Q: The target is a glutaredoxin from Halobacillus.

Target sequence: MADVVLFSKKNCGLCDEVRELLSLFEVSIKELDIEKDPVLQEKYMLEIPVVKIGGEELDYRSIDYFELEKRLQ

Starting minibinder: PSLDEAFDSIIEELGSRIEEAVENGESPAEVFNQFDDAMEEVAEEEIEAVAEAEEDSEGEVREIRARQSRYMKRGLDEFRDIIERVRRRRAR

Here is the predicted structure of the unmutated complex.
């Protein structure tokens, strides 16, 4: 079972889409709310949703079923 | 206005607010929350209208949500460009 980190926030429609996409895979998800950490907010505010798999990060521009499937098989 | 015109108007208006906030040295974070709220409100109103007009509106709802998603991504790209442009200008 692959481990996935999802950087997100409340009130985020695109984050909801990513949660739904991830539900199609057998994965363990750790979700981090960037609004709870100023360092995370500064780093990710313009990029969320961000999915981190292994050492690679995908942002809202890159996340789709195909890209997730390639990495999560 | 059409769904597309409503989404475009939100992006334009909040893009101006993003620019103003960053020019004043303020965080644009609240404007991003306003963006999510406004886009969702427009989408939900359209979804409600379609559901009232038809017994089976699942296909139409799916199209509305897909369009909302595309406009959300377009808006975020625009807002990011504005923020980067203003910050670069201020750093000179």
């Amino acid at each position: 079972m692959a481990d996935v980190v999802l950087f997100s926030k409340k009130n985020c429609g695109l984050c909801d889409e990513v949660r739904e996409l991830l539900s199609l895979f057998e994965v363990s998800i750790k979700e981090l709310d960037i609004e709870k950490d100023p360092v995370l907010q500064e780093k990710y505010m313009l990029e969320i949703p961000v999915v981190k798999i292994g050492g690679e990060e995908l942002d809202y521009r890159s996340i789709d079923y195909f890209e997730l499937e390639k990495r999560l098989q | 206005p059409s769904l597309d015109e409503a989404f475009d108007s939100i992006i334009e208006e909040l893009g101006s607010r993003i620019e103003e906030a960053v020019e004043n040295g303020e965080s644009p974070a609240e404007v991003f929350n306003q963006f999510d709220d406004a886009m969702e409100e427009v989408a939900e109103e359209e979804i409600e209208a379609v559901a009232e007009a038809e017994e089976d509106s699942e296909g139409e709802v799916r199209e509305i949500r897909a369009r909302q998603s595309r406009y959300m991504k377009r808006g975020l790209d625009e807002f990011r460009d504005i923020i980067e442009r203003v910050r670069r200008r201020r750093a000179r």

Every structure and outcome here is computed rather than measured, with each verdict on binding resting on a prediction for the interface.

What does the first trial, D37N in the binder's second helix, do?

A: The modelled interface is about as good as before. Binder Asp37 hydrogen-bonds to target Asn11, and Asn37 does the same, so the bond apparently needs no negative charge. The starting design remains the current lead.

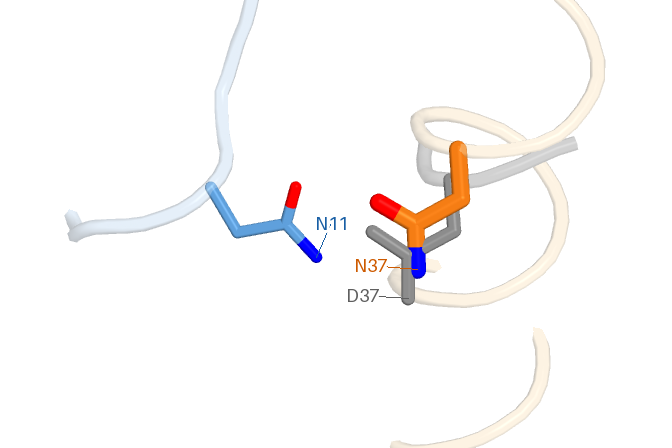
D37N beside target Asn11, with the old side chain in gray, the new one in orange and target residues in blue. Dashes in these pictures mark polar contacts in a single prediction; the text follows the consensus of the predictions, so the two can differ.

Q: What about D77V with R80A, in the third helix?

A: Predicted affinity is far lower, and no reliable pose emerges. In the current lead, binder Asp77 packs against and hydrogen-bonds to target Tyr60 and forms a salt bridge with Arg61. Binder Arg80 pairs with target Glu47 and rests against Arg61 despite their like charges. Valine and alanine cannot make salt bridges, which plausibly explains the loss, though neither swap can be blamed alone.

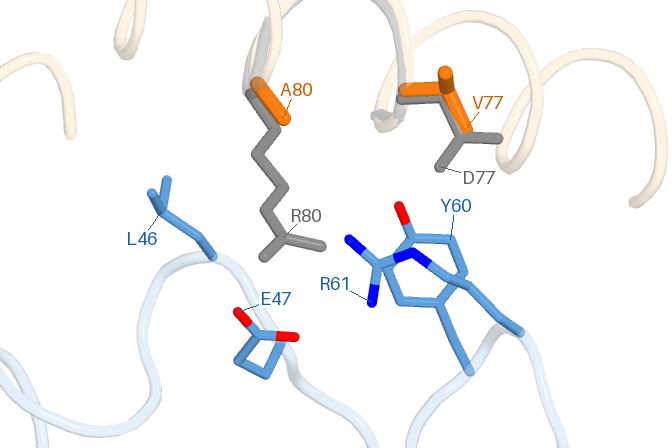
D77V and R80A laid onto the earlier pose, with target Leu46, Glu47, Tyr60 and Arg61.

Q: And D36R together with M72D?

A: The modelled interface deteriorates sharply, leaving the binder's placement uncertain. Binder Asp36 fits against target Asn11 and Cys12 and hydrogen-bonds to the Gly13 backbone, while binder Met72 lies on target Leu14. Arginine may be too bulky for the first spot, and aspartate would put a charge against a greasy side chain at the second. Neither is kept.

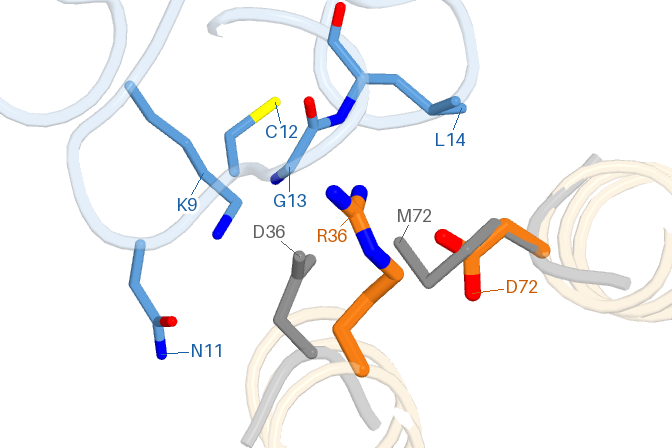
D36R and M72D laid onto the earlier pose, with target Lys9, Asn11, Cys12, Gly13 and Leu14.

Q: How do the neighbouring swaps M72W and K73L fare?

A: They are far inferior by the score, again without a dependable pose. Binder Met72 and Lys73 both touch target Leu14, and Lys73 also lies against Tyr60. Tryptophan may crowd this patch, or branched leucine may fit less well than lysine's long, flexible chain.

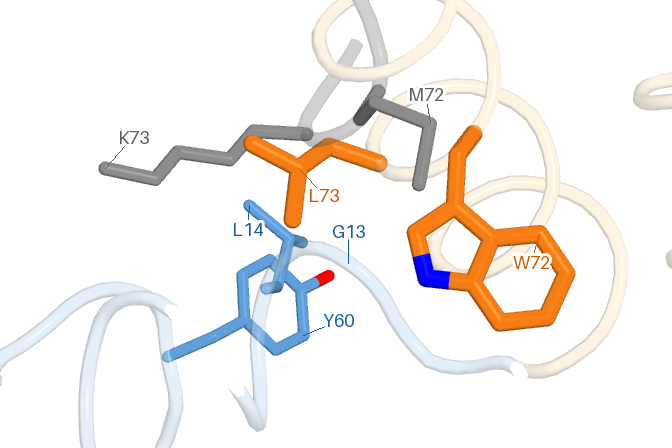
M72W and K73L near target Gly13, Leu14 and Tyr60.

Q: Suppose K73L is paired with I83M.

A: Predicted affinity drops steeply, and the model cannot place the binder with confidence. This pair alters binder Lys73, on target Leu14 and Tyr60, and binder Ile83, on target Leu46. Two heavy losses now share K73L, which casts suspicion on it, but each includes another swap. The starting design stays.

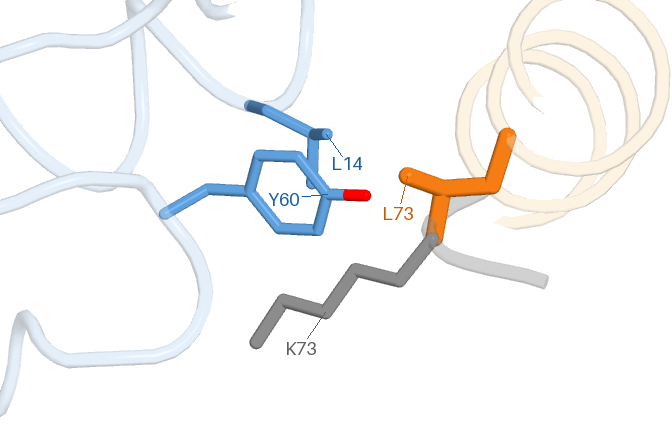
K73L beside target Leu14 and Tyr60.

Q: What comes of S69D, earlier in the same helix?

A: The modelled interface deteriorates. Binder Ser69 hydrogen-bonds to target Glu17, whereas Asp69 loses that bond and brings its negative charge close to the glutamate's. Repulsion in place of a hydrogen bond is the likely cause, and serine is retained.

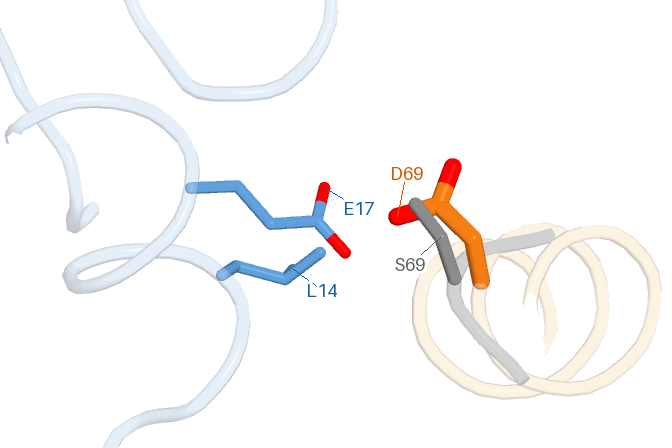
S69D near target Leu14 and Glu17.

Q: And E40R, in the second helix?

A: Predicted affinity is higher. Binder Glu40 has no stable contact with the target, but Arg40 hydrogen-bonds to target Asn11. Its longer side chain, tipped with hydrogen-bond donors, probably reaches a partner that glutamate cannot use. This variant becomes the current lead.

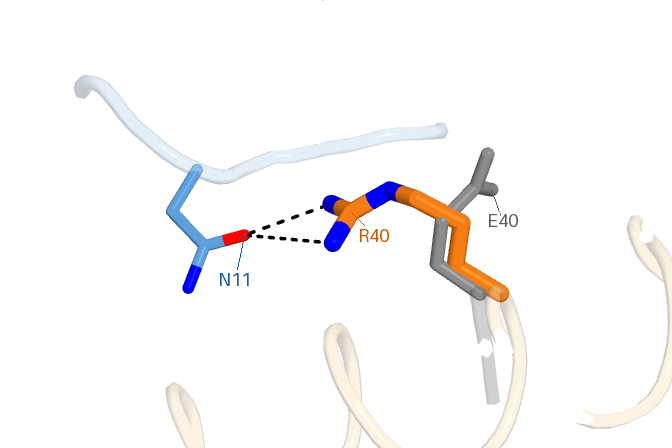
E40R beside target Asn11.

Q: The next trial adds P28L and N33D in that helix. What happens?

A: The modelled interface improves, and both swaps carry forward. Binder Asn33 hydrogen-bonds to target Lys9, while Asp33 forms a salt bridge there and a backbone hydrogen bond with Asn11, though it also sits near the like charge of target Glu35. Binder Leu28 loses the packing that Pro28 has on target Met45, and binder Phe32 picks up contact with that methionine. The salt bridge is a plausible source of the gain, but this trial cannot separate the swaps.

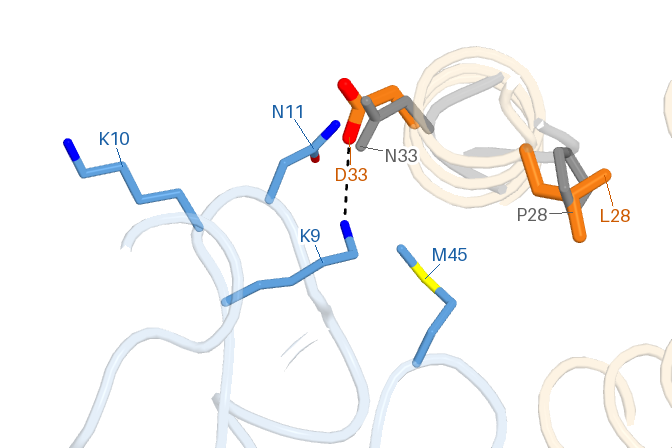
P28L and N33D with target Lys9, Lys10, Asn11 and Met45.

Q: What if D33N restores the asparagine while Leu28 stays?

A: That variant is far inferior by the score. The binder's links from position 33 to target Lys9 and Asn11 vanish, and Asn33 only grazes target Gln41. This isolates aspartate as important in the current lead, probably because its charge holds the helix against Lys9. Asp33 stays.

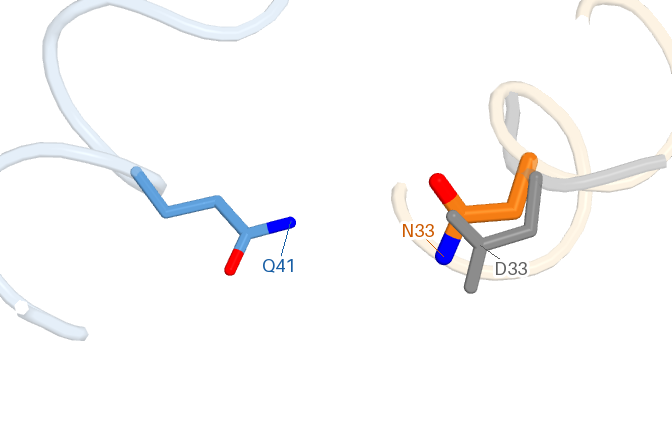
D33N near target Gln41, with the old binder laid onto the new pose.

Q: How about E48A in the second helix with M72L in the third?

A: Predicted affinity is much lower. Binder position 48 has no lasting target contact with either side chain. Binder Leu72 keeps methionine's packing on target Leu14 and adds Gly13. These contacts do not explain the decline, and the pair is dropped.

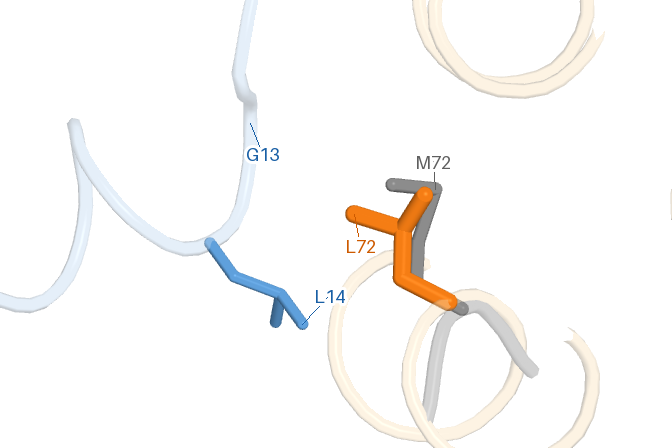
M72L beside target Gly13 and Leu14.

Q: And M72L with S57A, in a binder loop?

A: Here too the modelled interface deteriorates greatly. Neither Ser57 nor Ala57 engages the target steadily, and binder Leu72 again covers target Gly13 and Leu14. Elsewhere, binder Asp77 stops packing against target Tyr60, which may contribute but hardly accounts for so large a fall. The current lead is unchanged.

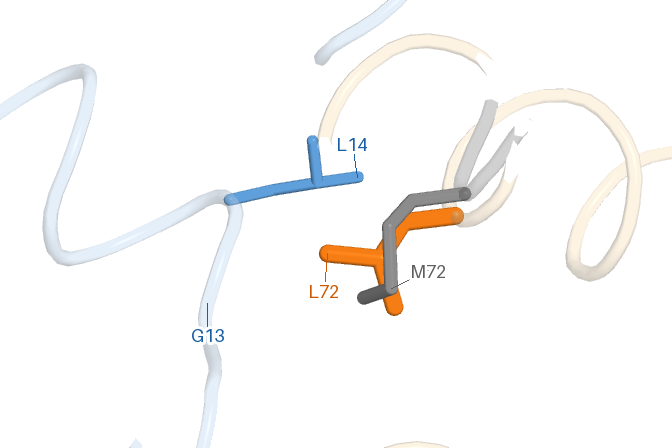
M72L with target Gly13 and Leu14, in the variant that also carries S57A.

Q: What do D36N and R40H do in the second helix?

A: They leave predicted affinity lower. Binder Asn36 hydrogen-bonds to the backbone of target Asn11, but gives up aspartate's packing on Asn11 and Cys12 and its bond to the Gly13 backbone. The shorter His40 only brushes Asn11, where Arg40 makes a hydrogen bond. Either loss could matter, and both swaps are discarded.

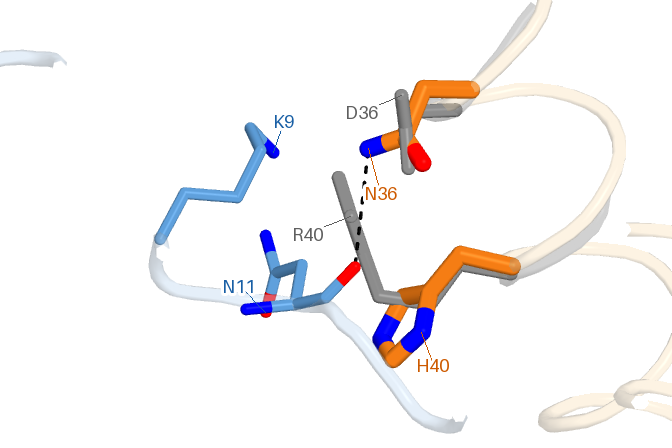
D36N and R40H near target Lys9 and Asn11, with the old binder laid onto the new pose.

Q: What is the result of F32V, in the second helix, with M72L?

A: It is superior by the score and becomes the current lead. Binder Phe32 packs against target Met45 and Leu46, whereas the smaller Val32 just skims Leu46, and binder Leu28 now reaches Met45. Binder Leu72 touches target Gly13 and Leu14, exactly as in the two trials that fare badly, so that packing cannot by itself explain the gain. Removing the bulky ring may let the helices settle differently, but F32V is untested alone.

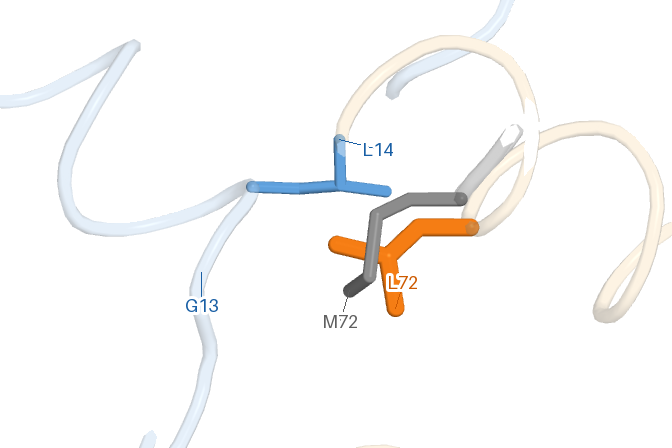
M72L against target Gly13 and Leu14, in the variant that also carries F32V.

Q: How does the binder take R40K with R80F?

A: The modelled interface deteriorates markedly. Binder Lys40 makes only glancing contact with target Asn11, losing arginine's hydrogen bond. Binder Phe80 scarcely meets target Glu47 and Arg61, so it removes the like-charge encounter with Arg61 but also the salt bridge to Glu47. Packing on target Met45 passes from binder Leu28 to Val32. The lost polar links are the likeliest cause, and both arginines stay.

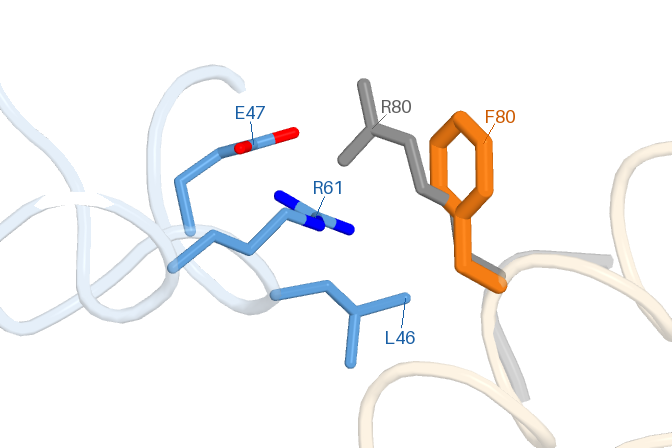
R80F near target Leu46, Glu47 and Arg61.

Q: And Q68K with D77E, both in the third helix?

A: Predicted affinity is higher, and the current lead takes on both. Binder Glu77 preserves aspartate's hydrogen bond to target Tyr60 and salt bridge with Arg61, and it also packs against Arg61, presumably thanks to its extra methylene. Binder position 68 makes no consistent target contact either way. The contacts point to Glu77, though an indirect effect of Lys68 cannot be excluded.

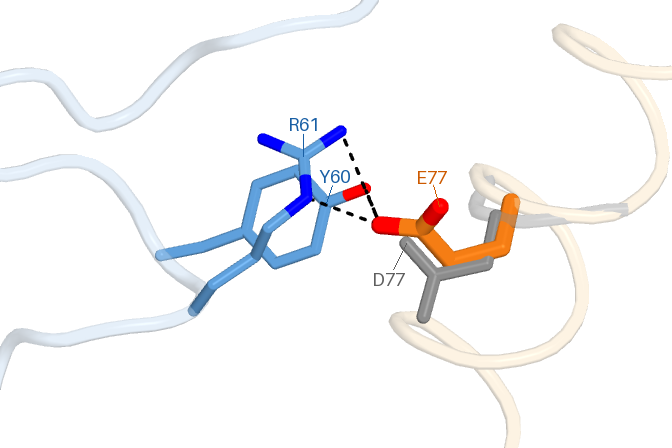
D77E with target Tyr60 and Arg61.

Q: What about A6E in the first helix and A53S in the second?

A: Predicted affinity is essentially unchanged. Neither binder position holds a target contact before or after, which fits the lack of effect. The swaps are not kept.

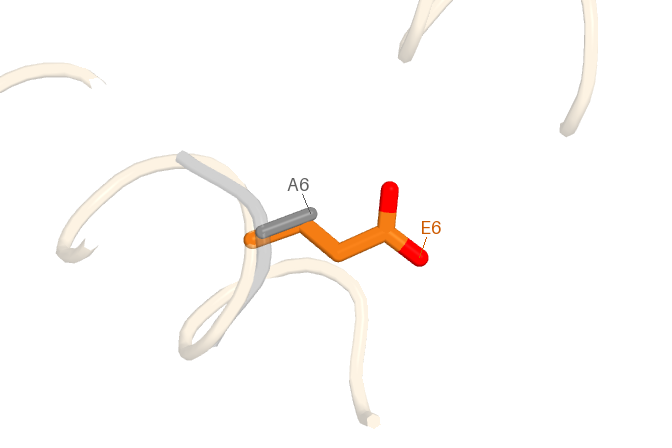
A6E, with no target residue close enough to be drawn.

Q: Which design comes out best overall?

A: It is the one carrying P28L, F32V, N33D, E40R, Q68K, M72L and D77E. It is far superior to the start by the score, and its interface is predicted with confidence.

Final sequence: PSLDEAFDSIIEELGSRIEEAVENGESLAEVVDQFDDAMREVAEEEIEAVAEAEEDSEGEVREIRARKSRYLKRGLEEFRDIIERVRRRRAR

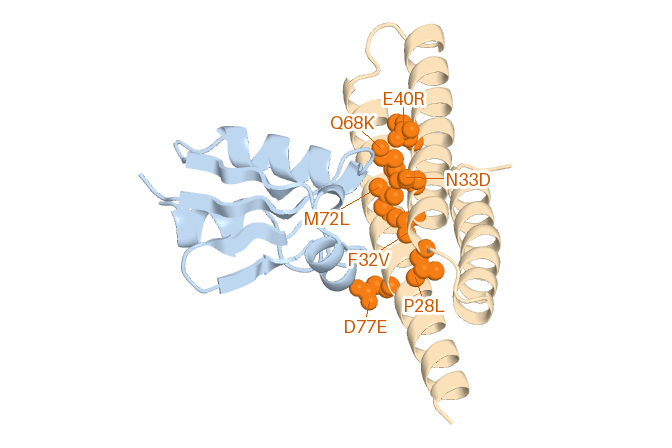
The whole final complex, with the target in pale blue, the binder in pale orange and the side chains that differ from the start as orange spheres.

Q: What does this target want from a binder?

A: The predictions favor polar side chains on the binder's second helix, facing the target's stretch from Lys9 to Gly13. Asp33, paired with Lys9, has the most direct support. Asp36 fits against Asn11, Cys12 and Gly13, while Arg40 and either aspartate or asparagine at 37 hydrogen-bond to Asn11.

On the third helix, they favor a neutral hydrogen-bonding Ser69 opposite target Glu17, an acid at 77 for Tyr60 and Arg61, and Arg80 for Glu47. Nonpolar packing comes from binder Leu72 on target Gly13 and Leu14, the chain of Lys73 on Leu14 and Tyr60, Leu76 on Tyr60, and Leu28 on Met45. Leucine at 72 comes out ahead only alongside Val32.

The clearest things to avoid are an acid at binder position 69 and loss of the charge at 33. On the weaker evidence of paired swaps, the predictions also disfavor replacing Asp36, Arg40 or Lys73, putting aspartate or tryptophan at 72, and trading the salt bridges at 77 and 80 for nonpolar side chains.